# Antibody mutations at the ribonuclease VapC interface

The target is ribonuclease VapC: MNYLLDTNACIALINGKPPAVRAKLQKATDAGAQVFVSSIALFELWYGVAKSSRREFNKKRLEVFLAGPVHPLPFEDVDAELAGAIRADLESIGKPIGAYALLIAGQAMRNKLTLITANLSELARIKALAWADWGKP

The starting Fv, with heavy (HC) and light (LC) chains each numbered sequentially: VH: EVQLQQSGAELVKPGASVKLSCTASGFTISNISIHWVKQRPEKGLEWIGRIFLKRGDIKYDPKFQDKATITADTSSNTAYLQLSSLTSEDTAVYYCAGWGINGFLYWGQGTTLTVSS VL: DIQMTQSPASLSASVGETVTITCRASGNLYELLAWYQQKQGKSPQLLVYNAENLRDGVPSRFSGSGSGTQYSLKINSLQPEDFGSYYCQHLDGSSYTFGGGTKLEIK

Predicted structure:
Amino acid sequence: MNYLLDTNACIALINGKPPAVRAKLQKATDAGAQVFVSSIALFELWYGVAKSSRREFNKKRLEVFLAGPVHPLPFEDVDAELAGAIRADLESIGKPIGAYALLIAGQAMRNKLTLITANLSELARIKALAWADWGKP
Amino acid sequence: EVQLQQSGAELVKPGASVKLSCTASGFTISNISIHWVKQRPEKGLEWIGRIFLKRGDIKYDPKFQDKATITADTSSNTAYLQLSSLTSEDTAVYYCAGWGINGFLYWGQGTTLTVSS
Amino acid sequence: DIQMTQSPASLSASVGETVTITCRASGNLYELLAWYQQKQGKSPQLLVYNAENLRDGVPSRFSGSGSGTQYSLKINSLQPEDFGSYYCQHLDGSSYTFGGGTKLEIK
Repeated sequence: MNYLLDTNACIALINGKPPAVRAKLQKATDAGAQVFVSSIALFELWYGVAKSSRREFNKKRLEVFLAGPVHPLPFEDVDAELAGAIRADLESIGKPIGAYALLIAGQAMRNKLTLITANLSELARIKALAWADWGKP
Repeated sequence: EVQLQQSGAELVKPGASVKLSCTASGFTISNISIHWVKQRPEKGLEWIGRIFLKRGDIKYDPKFQDKATITADTSSNTAYLQLSSLTSEDTAVYYCAGWGINGFLYWGQGTTLTVSS
Repeated sequence: DIQMTQSPASLSASVGETVTITCRASGNLYELLAWYQQKQGKSPQLLVYNAENLRDGVPSRFSGSGSGTQYSLKINSLQPEDFGSYYCQHLDGSSYTFGGGTKLEIK
């Protein structure tokens, strides 16, 4: 089973808090799983660095995280097609979700990855999406 | 379980070359960076370099750039450290270590290299 | 280019004592600092990452602290298994400099 990290899962790993997220990543890599970081999450992480009052500090921490056992996952045109369909479906039932969460969900579904997220209130609306919350034991 | 198993002790003559190995089990070696670390009794730990196959990334400490060559082979799940033009200063224990989120989490058992005439 | 100075080089202490090992850097580490324990004849083992975060399974009697150029590892209530060598390490993704080590011996 392979995984895709959302932005908040990445932040939790960078900070080491909560420790459960790091423990779950460790178990996944010990089992030979591949762990990906969405390019959408990477955008949000670099935006956070660029606007930070502690820019060099946050840049260094992000760079160390990206040198770890995680793999950037590019957003491709086939991901866009799937994300667009998901967006239309959710709007048709009056339950839209945030744009970035939607794009990341499209990547996870197209690549058959389990999305690591704590945003269950929105993402549970996408029935075909596999997800897990590594912040919980 | 994740393990790094290193090749056995080596006794070599000055001027020769040696190739030390580090075989991973419990994970695919291309999925993490593999680092090499030198330890002499009174000199502590020295970082030699790293290889991260999935990113095509090989880097050396400048001190070892003309001494060490790091390679890896995904088909055998093995990383290698080749040391050239050996001298007595190369006598040490050599560790391979796997990078795991902000530190070296996985360590091989070490390979003792003795360079002696 | 970062130089790491670890002190003391050796330390004698009794079981039950509290000890502190320090690591001073020539430049700001941005708290990207790890601590390792190495028992005689064994490989190093990660204790602390990001200056203060314990690796899973490390006893809570270990604690890391510090910022900028100065960092410490504190071991409360020493146990027999804590004797060995300790190393700090700066790791910023492109360089991986170790301190000179501290040998912790039983008094």

All structures and binding outcomes here are computed predictions, not measurements.

## CDR-L1 and CDR-H3 against the target's helices

Problem: LC Tyr30 rests against target Glu56, Phe57 and Lys60. What does Y30F do?

Solution: Predicted binding is about the same, so the starting design remains the incumbent, the best so far. Phenylalanine keeps those contacts, suggesting that the hydroxyl is dispensable.

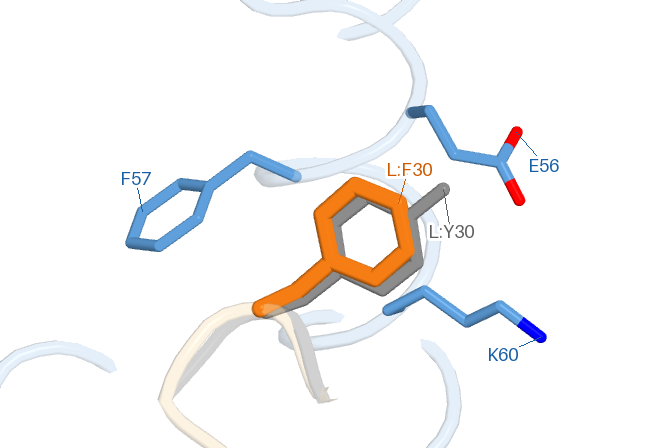
LC Y30F beside target Glu56, Phe57 and Lys60, with the old side chain gray, the new one orange and target residues blue. Only one of the repeated predictions is pictured each time, with dashes for its possible hydrogen bonds; the discussion ignores those that don't recur across predictions.

Problem: HC Leu105 grazes target Arg22 and Gln26. How does L105I fare?

Solution: The mutation is expected to help and joins the incumbent. Isoleucine settles against target Gln26, perhaps because branching nearer the backbone fits this spot better.

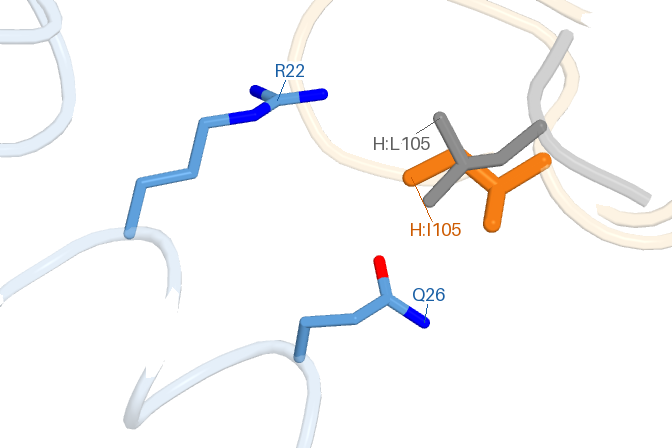
HC L105I near target Arg22 and Gln26.

Problem: LC Leu32 sits against target Lys60, Arg61 and Val64. What follows from L32F?

Solution: The design is predicted to bind far more weakly and is discarded. No reliable model of the complex emerges, so crowding by the larger ring is only a possible explanation.

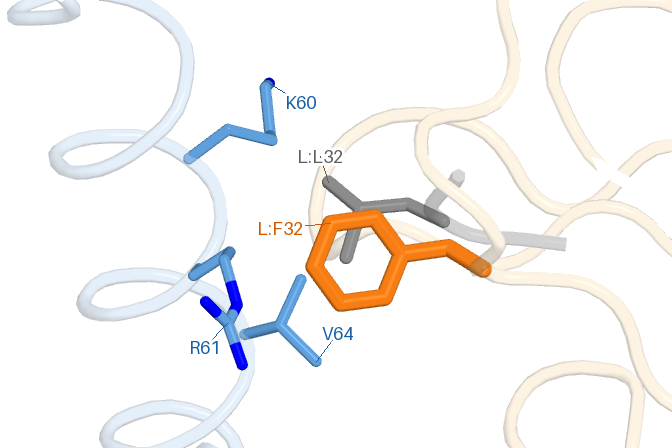
LC L32F with target Lys60, Arg61 and Val64.

## Around target Gln34 and His71

Problem: HC Asn31 touches target Gln34, and its backbone hydrogen-bonds to target His71. Does N31D matter?

Solution: Predicted affinity hardly moves, and the incumbent stays. Aspartate hydrogen-bonds to Gln34 and keeps the backbone bond, while HC Ile105 loses contact with target Gln26. These changes may offset each other.

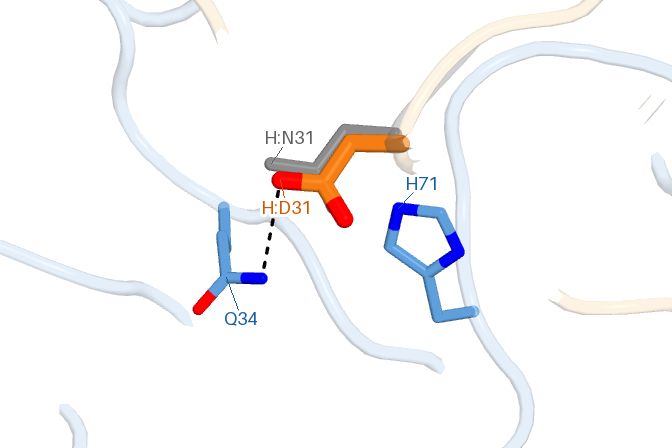
HC N31D beside target Gln34 and His71.

Problem: HC Lys54 lies against target His71. What is the effect of K54I?

Solution: The predicted effect is neutral, so lysine stays. Isoleucine also touches His71, suggesting that this contact needs no charge. Elsewhere, HC Asn31 replaces HC Phe52 in packing against His71, and HC Ile101 loses its contacts with target Arg22 and Pro69.

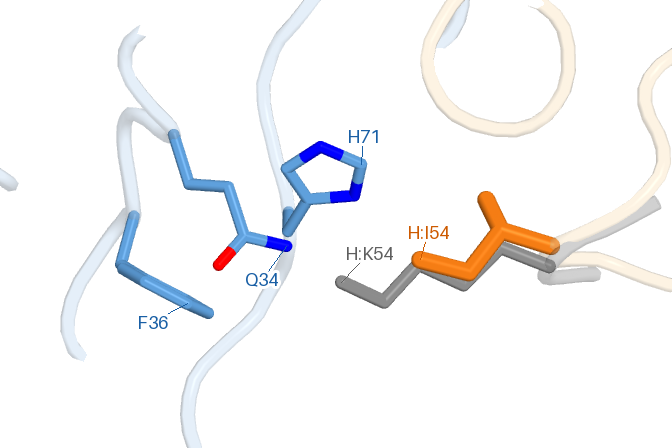
HC K54I near target Gln34, Phe36 and His71.

## From target Glu56 to His71

Problem: LC Tyr30 still contacts target Glu56, Phe57 and Lys60. How does Y30K compare?

Solution: This step is expected to reduce affinity sharply and is dropped. The model cannot place the antibody with confidence. Since phenylalanine is tolerated, the ring probably matters, and lysine may also be repelled by target Lys60.

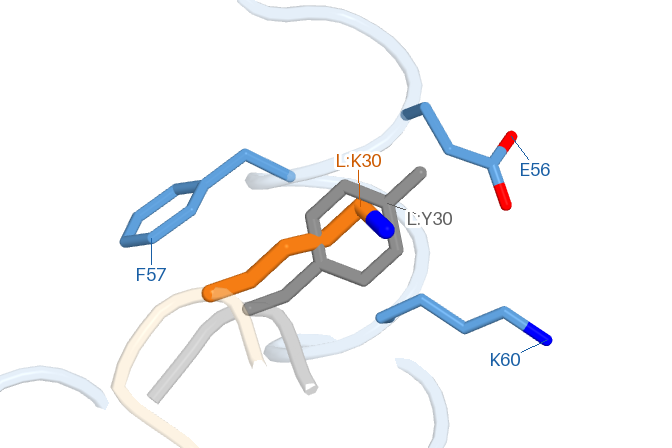
LC Y30K with target Glu56, Phe57 and Lys60.

Problem: HC Trp99, in CDR-H3, covers target Val64, Ala67 and Gly68. What happens with W99F?

Solution: The design is predicted to bind much more tightly and becomes the incumbent. Phenylalanine contacts Ala67 and Gly68, and no new contact explains the gain. The smaller ring may fit more easily where the target's helix ends.

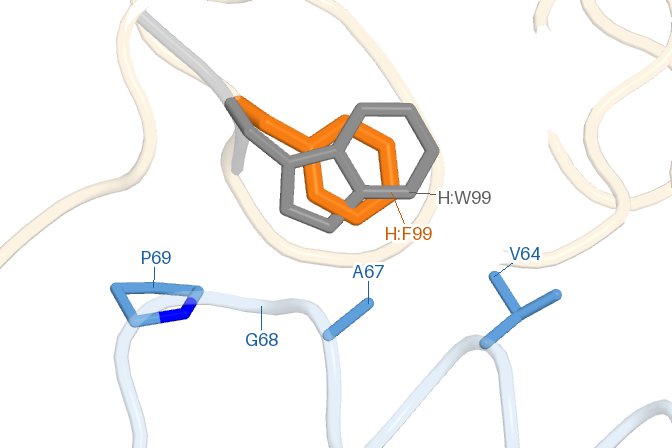
HC W99F beside target Val64, Ala67, Gly68 and Pro69.

Problem: HC Phe52, in CDR-H2, leans on target His71. What does F52V do?

Solution: It is expected to hurt, so phenylalanine stays. Valine makes no consistent target contact, probably because it is too short. HC Arg55 also loses its hydrogen bond to the target's backbone at Val70, although HC Ser33 gains one at Ala67.

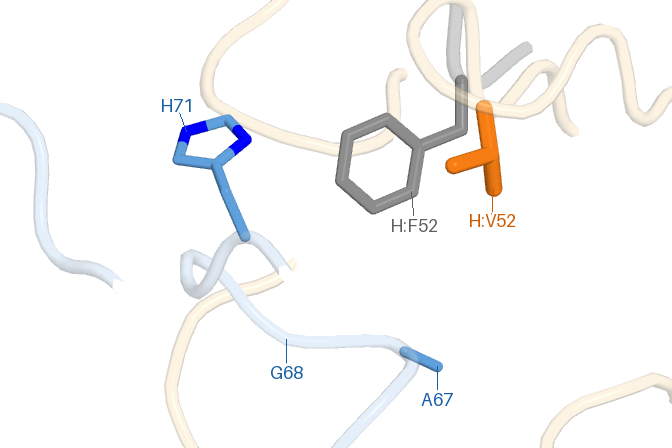
HC F52V near target Ala67, Gly68 and His71.

## The CDR-L3 edge

Problem: LC Asp92 only brushes target Val64 in the incumbent. How does D92G fare?

Solution: Predicted binding is essentially unchanged, and the mutation is not kept. Glycine lightly touches target Lys60 and Val64, while packing shifts around target Pro69 and His71. Aspartate apparently contributes little overall.

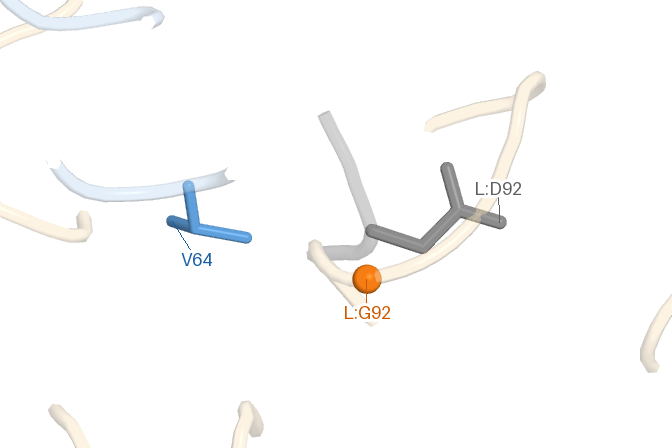
LC D92G beside target Val64.

Problem: Starting from that same faint contact between LC Asp92 and target Val64, what does D92Y do?

Solution: The predicted effect is again neutral, leaving aspartate in place. Tyrosine lies against target Lys60, but LC Tyr30 loses its own contact there, so one interaction may simply replace another.

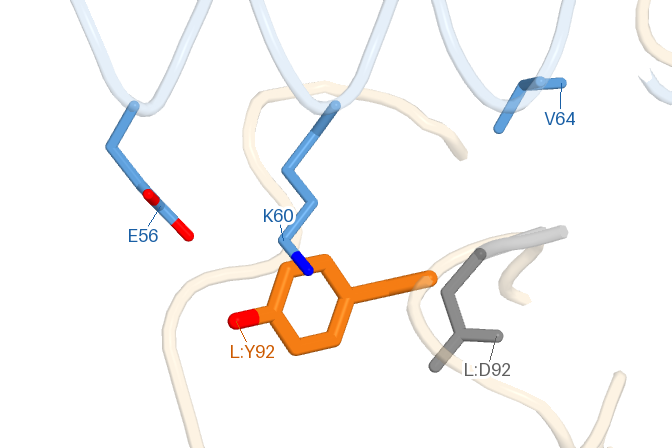
LC D92Y with target Glu56, Lys60 and Val64.

Problem: LC Gly93 skims target Val64 and Ala67. What follows from G93A?

Solution: The mutation is expected to enhance affinity and is carried forward. Alanine contacts target Glu63 and may also stiffen the loop. Those benefits seem to outweigh any repulsion from LC Asp92, now close to the similarly charged Glu63.

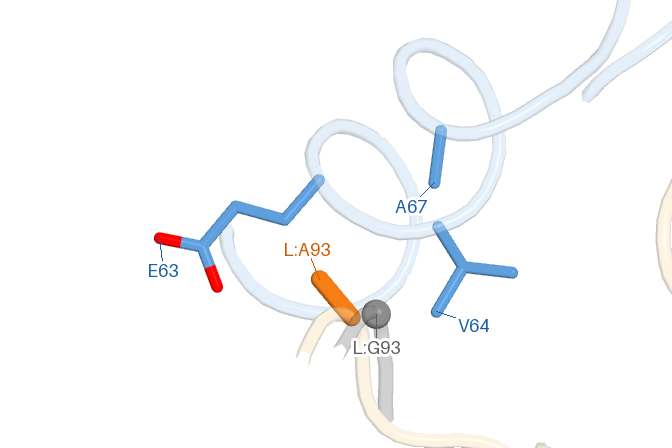
LC G93A near target Glu63, Val64 and Ala67.

## CDR-L2 and CDR-H3 around target Arg22

Problem: LC Arg55 makes only marginal contact with target Arg22. What happens with R55E?

Solution: The predicted effect is positive, giving a new incumbent. Glutamate forms a salt bridge with Arg22 and a hydrogen bond to target Gln26, which HC Ile105 now touches again. Replacing a like charge with an opposite one is the likely reason.

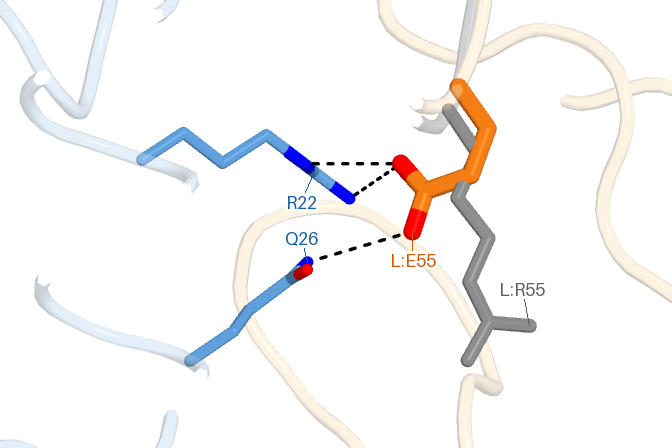
LC R55E beside target Arg22 and Gln26.

Problem: LC Asn50 hydrogen-bonds to the backbone of target Ile14. How does N50W compare?

Solution: This design is predicted to bind much more weakly and is set aside. Tryptophan presses against target Ile14 and Arg61, but the hydrogen bond disappears. LC Asn53 also loses its bond to the target's Asn15 backbone, and LC Tyr49 leaves target Gly16. The bulky ring probably disrupts a close polar fit.

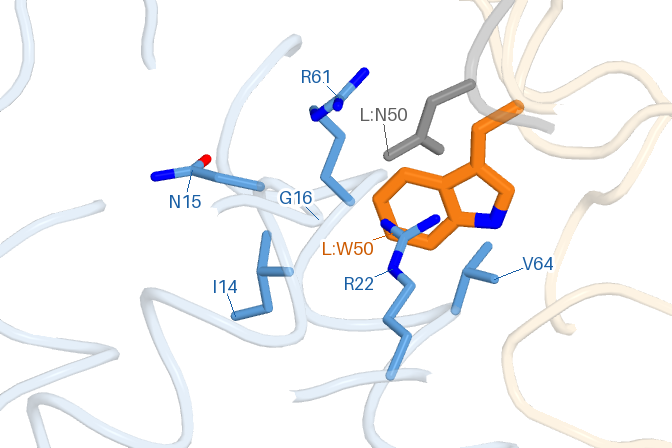
LC N50W with target residues including Ile14, Asn15, Gly16 and Arg61.

Problem: HC Ile101 nestles against target Leu25, Phe65 and Pro69, and its backbone hydrogen-bonds to target Arg22. What is the effect of I101V?

Solution: Expected affinity is about the same, and the incumbent stands. Valine loses Phe65 but keeps the other contacts, which suggests that a slightly smaller hydrophobic side chain suffices.

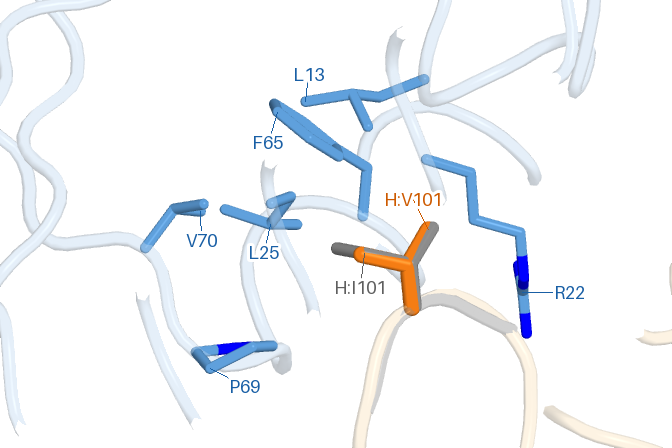
HC I101V among target residues including Arg22, Leu25, Phe65 and Pro69.

## The whole interface

The best design combines HC L105I and W99F with LC G93A and R55E, and is predicted to bind far more tightly than the starting design.

Its sequence: VH: EVQLQQSGAELVKPGASVKLSCTASGFTISNISIHWVKQRPEKGLEWIGRIFLKRGDIKYDPKFQDKATITADTSSNTAYLQLSSLTSEDTAVYYCAGFGINGFIYWGQGTTLTVSS VL: DIQMTQSPASLSASVGETVTITCRASGNLYELLAWYQQKQGKSPQLLVYNAENLEDGVPSRFSGSGSGTQYSLKINSLQPEDFGSYYCQHLDASSYTFGGGTKLEIK

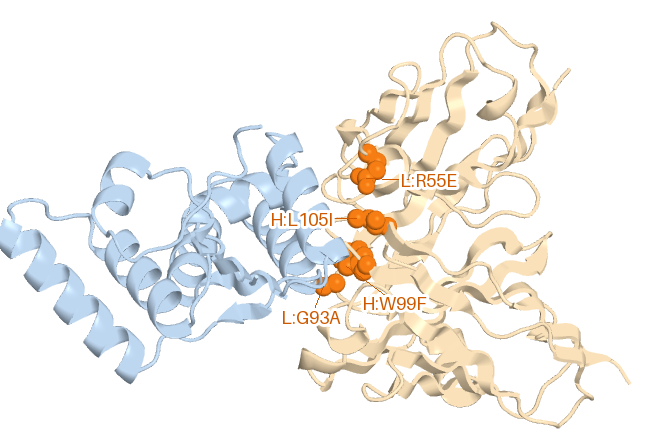
The final complex, with the target pale blue, the binder pale orange and mutated side chains as orange spheres.

Along the target's Glu56–Ala67 helix, the predictions favor an aromatic ring at LC 30, leucine at LC 32, alanine over glycine at LC 93, and phenylalanine over tryptophan at HC 99. Just beyond it, they favor HC Phe52 against target His71, with HC Arg55 bonding to the nearby target backbone.

Around target Arg22, Leu25 and Gln26, they favor glutamate at LC 55, isoleucine at HC 105, and isoleucine or valine at HC 101. The target's backbone at Ile14 and Asn15 appears to suit compact polar partners, LC Asn50 and Asn53.

HC 31, HC 54 and LC 92 tolerate the mutations tried without predicted gain. The models argue against bulky rings at LC 32 or LC 50, positive charge at LC 30 or LC 55, and a short side chain at HC 52.